Interviewer: The target is a TF-B3 domain-containing protein from Salicaceae: MEQVAMEKALSKSDATNNRMELPMESLRNFPIPDGQNYFEFVAMDTVDRPWEFKVSTRNEGKYKKPWMSGQWGSYAHEKGLKKGDRVKLIMQVEGNGVRSYRITAERNLAMGIWIPVEDFAS

The starting antibody Fv, numbered sequentially along each of VH and VL, is: VH: QVQLVQSGAEVKKPGASVKVSCKASGYTGTIKQINWMRQAPGQGLEWMGWISLSDGDATYADKFQGRVTFTLDTSISTAYMELSRLRSDDTAVYYCARVIDDDDGDDPVKQIWGQGTLVTVSS VL: DVVMTQSPLSLPVTLGQPASISCRSSQSLLYRNGFNILHWYLQKPGQSPQLLIYLASNRASGVPDRFSGSGSGTDFTLKISRVEAEDVGVYYCMQMLELPATFGQGTKLEIK

Predicted complex (target, then binder):
């Protein structure tokens, strides 16, 4: 069953840096193993190109500030993303608990109508 | 049925400010984005900008930058547009608009507009 | 800013006859994904604008199939196959590929 693991409209910083701030409520969809502060995964884009991402938190004290890095900067650059674009990660959990991810990006180009920023695979 | 209900007409003097409200009535879910337009009497439509809850920011047409502020109060499903330092050429009907979210994705787009708010600026 | 130019600005039409409205943009509205970011609105007398056509050719919810949109790049057309009395109003094209979003001047359709 597919579900939205993360959805965010990008800040200027998200779109221009090598990492984006992950919404705190999304963190549960990126299960960080015990003993470390990061979770690595692959997400397929709309043309079935794989992208390696890393969700991490600070392990200092009680405060957590989740980020997504890895190939984020390359993805944002390749797709021409900018402030206000919407990024979604779609997750499917298999019966054995294995998670698979897809990533999409959209732009608001009709007063609330979101349009894919790249062509889809045919 | 979903509607956007705007505040009533306003008469203002040059130099004043006006704040127009736009409230969703009926079940709409959370307001996520509102666009603002205006229309001077007998004239065409002009886009003023939009505000999105997701990024916490507004985008303003350059013409209004520094004079207009958009805000959202999601707790009461209401968007606001405040325009300051009013001039006589700000006399217009002001509209808010949004798209109804359709998670099915198969249905044609449905966009709703408020009824309009006439702001008259006269000395 | 992208300038949107409509023609004609006034369009008297006999009931039951076809109507056609042209919209030209000062730069291409063709986006990298193949969509043209051009929309059509109708403002009936005394009413707020309503979306008719989005992305050049898609009818919005509740819009009769006698309305159709076409075109690409800089030249776009809205057609009404048979004009009805309820079609009276001002038609606007609108682009949102480049901010600020901009509208054409409007085409007033009237029954003659």
């Amino acid at each position: 069953m597919e579900q939205v693991a993360m959805e965010k409209a990008l800040s200027k910083s998200d779109a221009t840096n090598n990492r984006m701030e992950l919404p705190m409520e999304s963190l549960r969809n990126f299960p960080i193993p015990d003993g470390q502060n990061y979770f690595e995964f692959v997400a397929m884009d709309t043309v079935d190109r794989p992208w390696e991402f890393k969700v991490s938190t600070r392990n200092e004290g009680k405060y957590k500030k989740p980020w997504m890095s890895g190939q984020w900067g390359s993805y944002a650059h390749e797709k021409g993303l900018k402030k206000g674009d919407r990024v979604k990660l779609i997750m499917q959990v298999e019966g054995n608990g294995v998670r698979s991810y897809r990533i999409t990006a959209e732009r608001n180009l009709a007063m609330g109508i979101w349009i894919p920023v790249e062509d889809f695979a045919s | 049925q979903v509607q956007l209900v705007q505040s009533g007409a306003e008469v203002k003097k040059p130099g004043a400010s006006v704040k127009v409200s736009c409230k969703a009535s009926g079940y709409t879910g959370t307001i996520k984005q509102i666009n603002w337009m205006r229309q001077a009497p007998g004239q065409g439509l002009e886009w003023m900008g939009w505000i999105s809850l997701s990024d916490g920011d507004a985008t303003y047409a350059d013409k209004f930058q520094g004079r207009v502020t958009f805000t959202l109060d999601t707790s009461i499903s209401t968007a606001y547009m405040e325009l300051s330092r009013l001039r006589s050429d700000d006399t217009a009907v002001y509209y808010c608009a949004r798209v109804i979210d359709d998670d099915d994705g198969d249905d044609p787009v449905k966009q709703i507009w408020g009824q309009g708010t006439l702001v008259t600026v006269s000395s | 800013d992208v300038v949107m130019t409509q023609s004609p600005l006034s369009l008297p039409v006999t009931l039951g006859q076809p109507a056609s409205i042209s919209c030209r943009s000062s730069q291409s509205l063709l986006y990298r994904n193949g969509f043209n970011i051009l929309h059509w609105y109708l403002q009936k007398p005394g009413q707020s604008p309503q979306l008719l056509i989005y992305l050049a050719s898609n009818r919005a919810s509740g819009v009769p199939d006698r309305f159709s949109g076409s075109g690409s790049g800089t030249d776009f057309t809205l057609k009404i196959s048979r004009v009805e009395a309820e079609d009276v109003g001002v038609y606007y094209c609108m682009q949102m590929l480049e901010l600020p979003a901009t509208f054409g001047q409007g085409t007033k359709l009237e029954i003659k």

All structures and outcomes here are computed predictions, with nothing measured.

What does VL R32->K do?

Designer: Predicted binding is essentially unchanged, so arginine stays. In CDR-L1, it hydrogen-bonds to the backbone of target K79 and V117. Lysine cannot be placed reliably, leaving the tie unexplained.

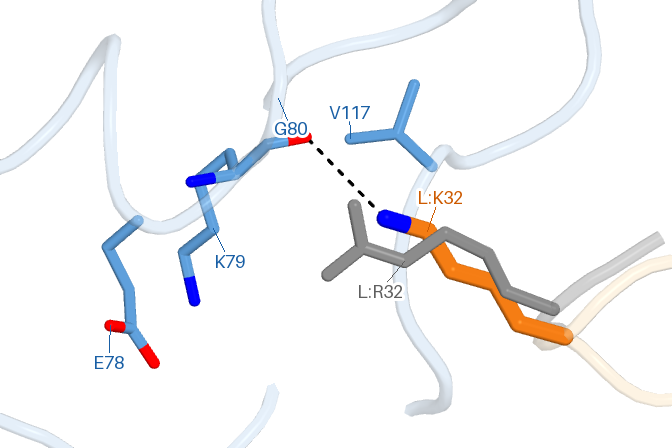
VL R32->K near target K79 and V117, with the old side chain gray, the new one orange and target residues blue. Dashes in these pictures mark polar contacts in a single prediction; the text goes by what most predictions agree on, which may be fewer bonds.

Interviewer: And VL L97->F, in CDR-L3?

Designer: Predicted affinity falls, and leucine is retained. It only grazes target L109. A bulkier ring may not fit there, though its position is uncertain.

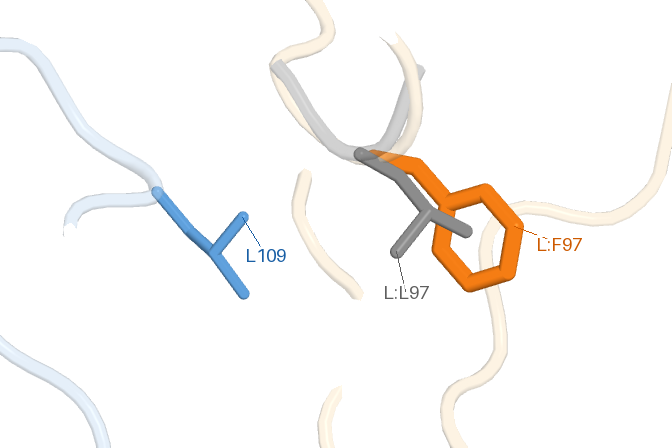
VL L97->F, overlaid on the earlier design's pose, beside target L109.

Interviewer: What about VH D57->E, in CDR-H2?

Designer: Predicted affinity holds about level, so aspartate remains. Either acid rests against target K83 and forms a salt bridge with it, suggesting that length matters little here.

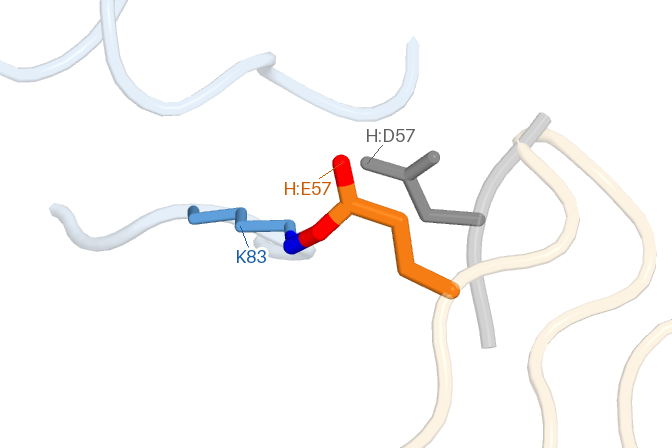
VH D57->E beside target K83.

Interviewer: How does VH D101->E fare, in CDR-H3?

Designer: Predicted affinity rises, and this becomes the working design. Aspartate has no stable contact, whereas glutamate forms a salt bridge with target R86. The extra methylene probably brings the charge within reach.

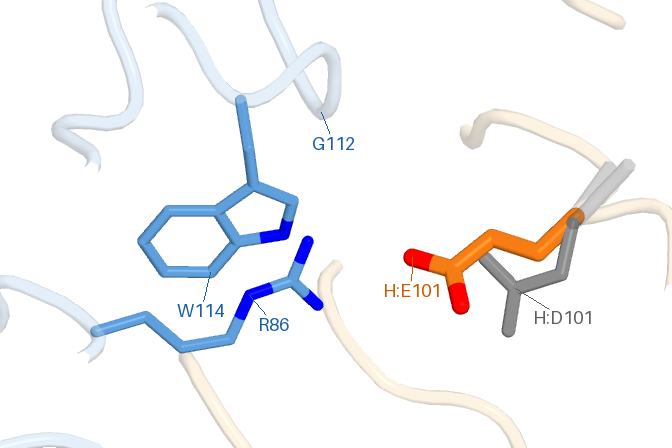
VH D101->E with target R86, G112 and W114.

Interviewer: What happens with VL M94->W, in CDR-L3?

Designer: The modelled interface deteriorates sharply, so methionine stays. It lies against target M111, a good match between flexible, nonpolar side chains. Tryptophan has no dependable placement, but its rigid rings may be too large for that space.

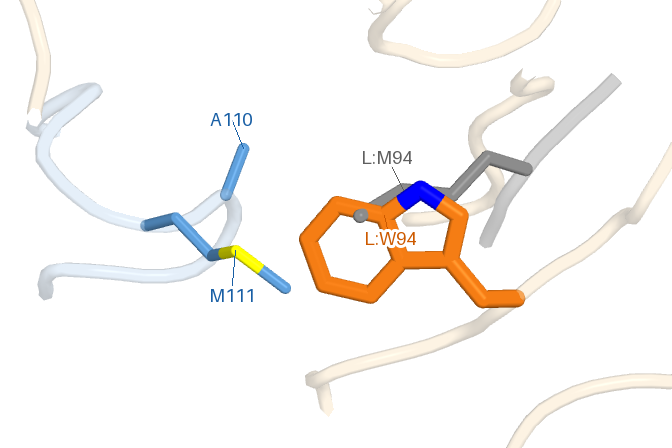
VL M94->W with target A110 and M111.

Interviewer: And VH V109->K, in CDR-H3?

Designer: Predicted binding is about the same, and valine is kept. It touches target I113, while lysine makes no lasting contact, so this hydrophobic contact seems dispensable.

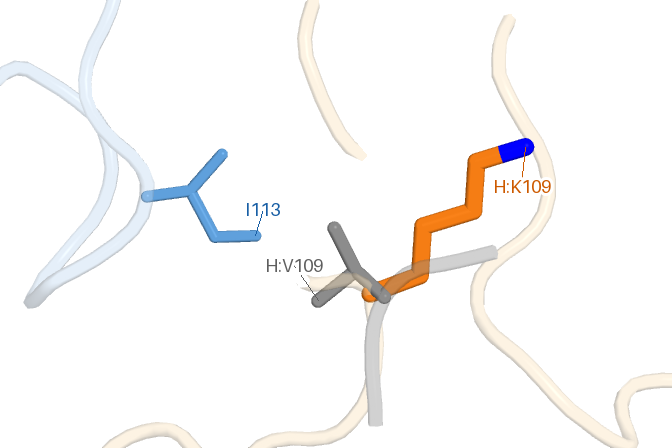
VH V109->K near target I113.

Interviewer: The next step is VH K32->G, in CDR-H1. What follows?

Designer: The modelled interface improves, and glycine joins the working design. Lysine has no steady partner, and glycine only brushes target N108 and W114. Elsewhere, VH I31 gains packing against target E7, VH Q33 against target G112, and VH V99 against target I113, although VH D57 loses its packing on target K83. Removing the side chain may let the loop settle closer.

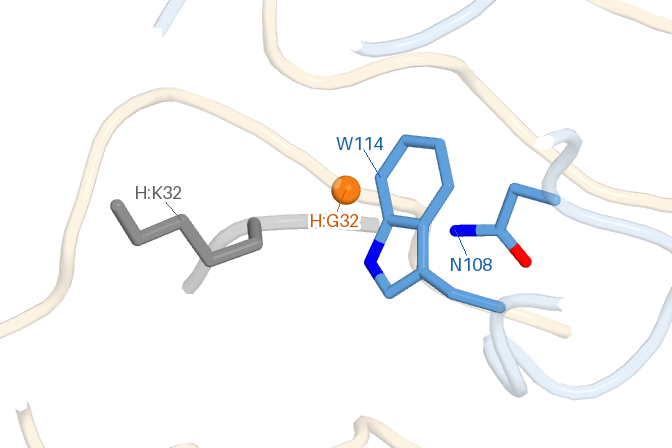
VH K32->G with target N108 and W114.

Interviewer: What does VH A97->W do, at the base of CDR-H3?

Designer: Predicted affinity is far lower, so alanine remains. Its methyl group just reaches target M111. The tryptophan's position is unresolved, so crowding around that methionine is only a plausible explanation.

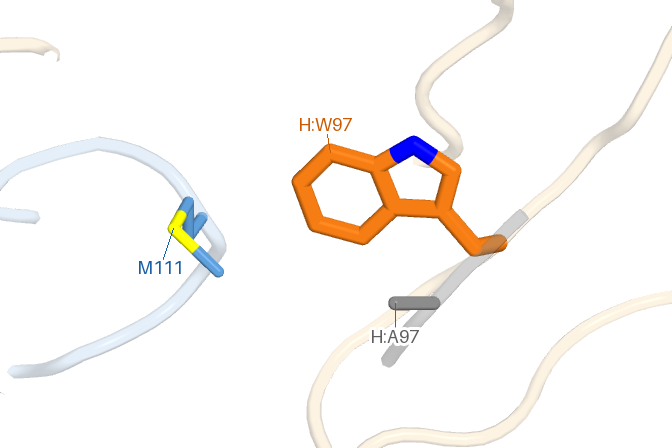
VH A97->W beside target M111.

Interviewer: How about VL Y31->E, in CDR-L1?

Designer: Predicted binding is reduced, and the mutation is dropped. Tyrosine hydrogen-bonds to target R107 and leans on target I115. Glutamate might seem suited to an arginine, yet finds no stable contact. VL R32 no longer sits near the like charge of target R107, but that apparently cannot compensate.

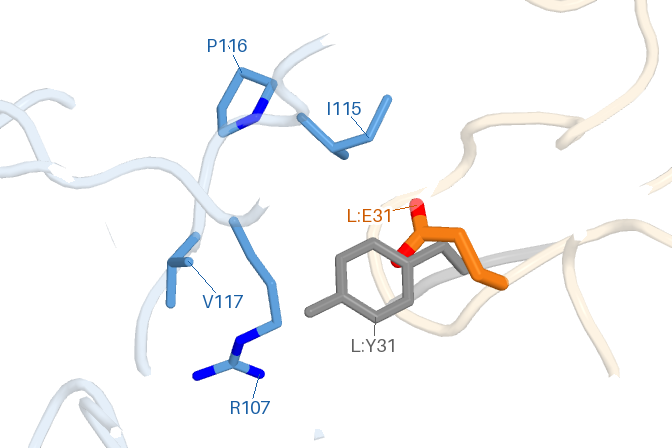
VL Y31->E with target R107, I115, P116 and V117.

Interviewer: And VL Y31->H?

Designer: Predicted affinity is lower than with tyrosine, which stays. Histidine meets target F120 in place of R107 and I115. VL N33 and F35 both lose their hold on target P116, with VL F35 shifting to target I115. VH I31 gains packing on target R86, and VH E101 a salt bridge with target K88. Both replacements suggest that tyrosine's combination of ring and hydroxyl matters.

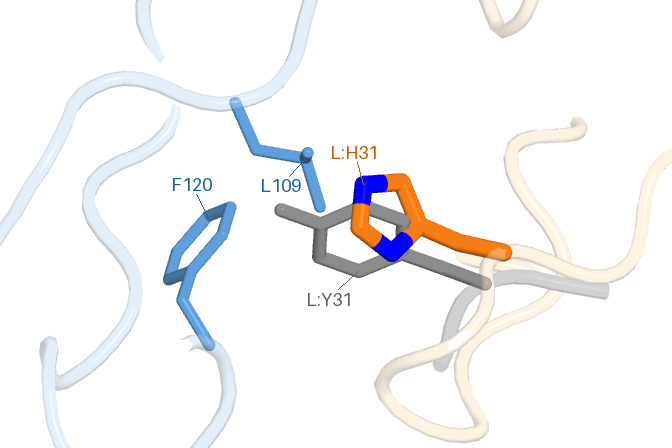
VL Y31->H, with the old binder overlaid on the new pose, near target L109 and F120.

Interviewer: What comes of VL M96->A, in CDR-L3?

Designer: Predicted affinity is higher, and alanine enters the working design. Methionine spans target L109, A110 and M111, while alanine touches only A110. However, VH Q33 gains a hydrogen bond to the backbone of target L109, and VL L55 now meets target I113. The smaller residue may let this target loop sit more snugly between the chains.

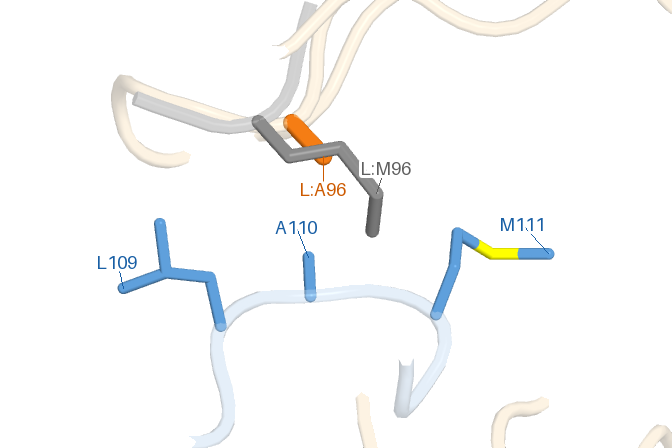
VL M96->A with target L109, A110 and M111.

Interviewer: And VL F35->Y, in CDR-L1?

Designer: Predicted affinity hardly moves, so phenylalanine is kept. Both rings rest on target P116. Tyrosine also reaches target I115, without evident benefit.

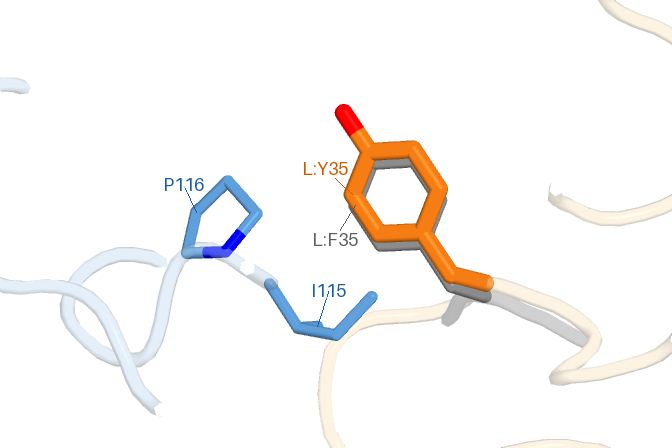
VL F35->Y beside target I115 and P116.

Interviewer: What about VH I31->D, in CDR-H1?

Designer: The modelled interface deteriorates, and isoleucine stays. It lies across target E7, K8, A9 and W114. Aspartate keeps the W114 contact and forms a salt bridge with target R86, but gives up the strand packing and puts its negative charge beside target E7. Those costs probably outweigh the bridge, even though VH E101 is no longer close to that same glutamate. Farther away, VL F35 gains target F120 and VL L55 loses target I113.

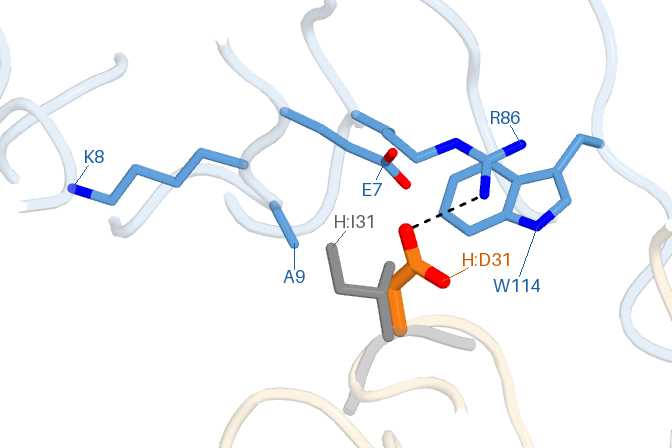
VH I31->D with target E7, K8, A9, R86 and W114.

Interviewer: How does VH Q33->K fare, in the same loop?

Designer: Predicted affinity falls, so glutamine remains. It fits against target N108 and G112 and hydrogen-bonds to the target backbone at L109 and G112. Lysine engages only target N108, through packing and a backbone hydrogen bond. An amide can both donate and accept hydrogen bonds, which likely suits this stretch better.

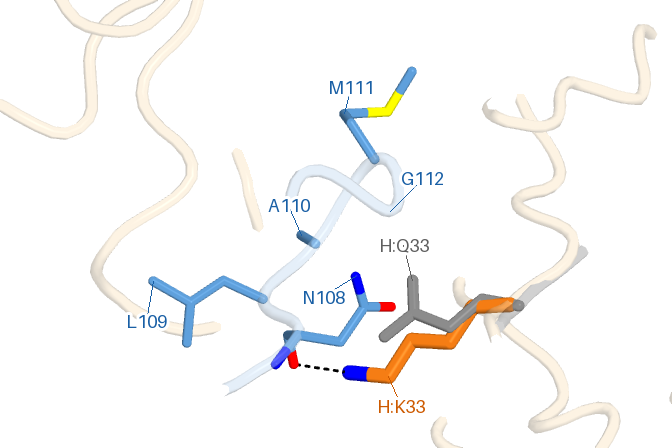
VH Q33->K along target N108 to G112.

Interviewer: And VH G32->H?

Designer: Predicted binding is reduced, and glycine is retained. Where glycine skims target N108 and W114, histidine presses against W114. VH E101 gains a hydrogen bond to that tryptophan, and VH D55 gains packing on target K83, but VH I31 loses target E7, K8 and W114. Like lysine, histidine may keep its neighbour from seating well.

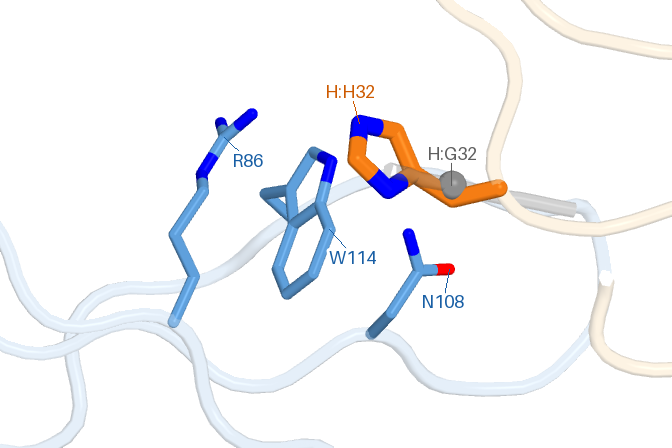
VH G32->H with target R86, N108 and W114.

Interviewer: Which design ranks highest overall?

Designer: The one carrying VH K32->G + VH D101->E + VL M96->A, whose predicted binding is greatly improved over the start. Its interface is modelled with confidence, and its sequence is: VH: QVQLVQSGAEVKKPGASVKVSCKASGYTGTIGQINWMRQAPGQGLEWMGWISLSDGDATYADKFQGRVTFTLDTSISTAYMELSRLRSDDTAVYYCARVIEDDDGDDPVKQIWGQGTLVTVSS VL: DVVMTQSPLSLPVTLGQPASISCRSSQSLLYRNGFNILHWYLQKPGQSPQLLIYLASNRASGVPDRFSGSGSGTDFTLKISRVEAEDVGVYYCMQALELPATFGQGTKLEIK

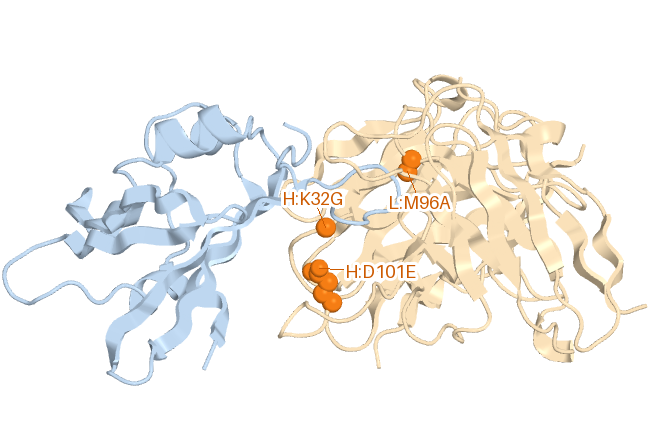
The whole final complex, with the target pale blue, the binder pale orange and side chains that differ from the start as orange spheres.

Interviewer: What does this target want from a binder?

Designer: The predictions favor a close, largely nonpolar fit around the target loop from N108 to P116. Target M111 sits among VH N35, M37 and W113 and VL M94. VH V99 and VL Y54 and L55 help cover target I113, while a ring at VL 35 covers target P116. The amides of VH Q33, N35 and Q111 and VL N33 hydrogen-bond to the loop's backbone.

Around that core, they favor tyrosine at VL 31 for target R107 and I115, and isoleucine at VH 31 against the target's E7 to A9 strand. Glutamate at VH 101 reaches target R86, and acids at VH 55 and 57 pair with target K83.

Small residues are preferred at VH 32 and VL 96, apparently because they let other residues engage. The predictions argue most strongly against tryptophan at VL 94 or VH 97, beside target M111. They also disfavor phenylalanine at VL 97, and trading the packing and hydrogen bonds at VH 31, VH 33 or VL 31 for a charge.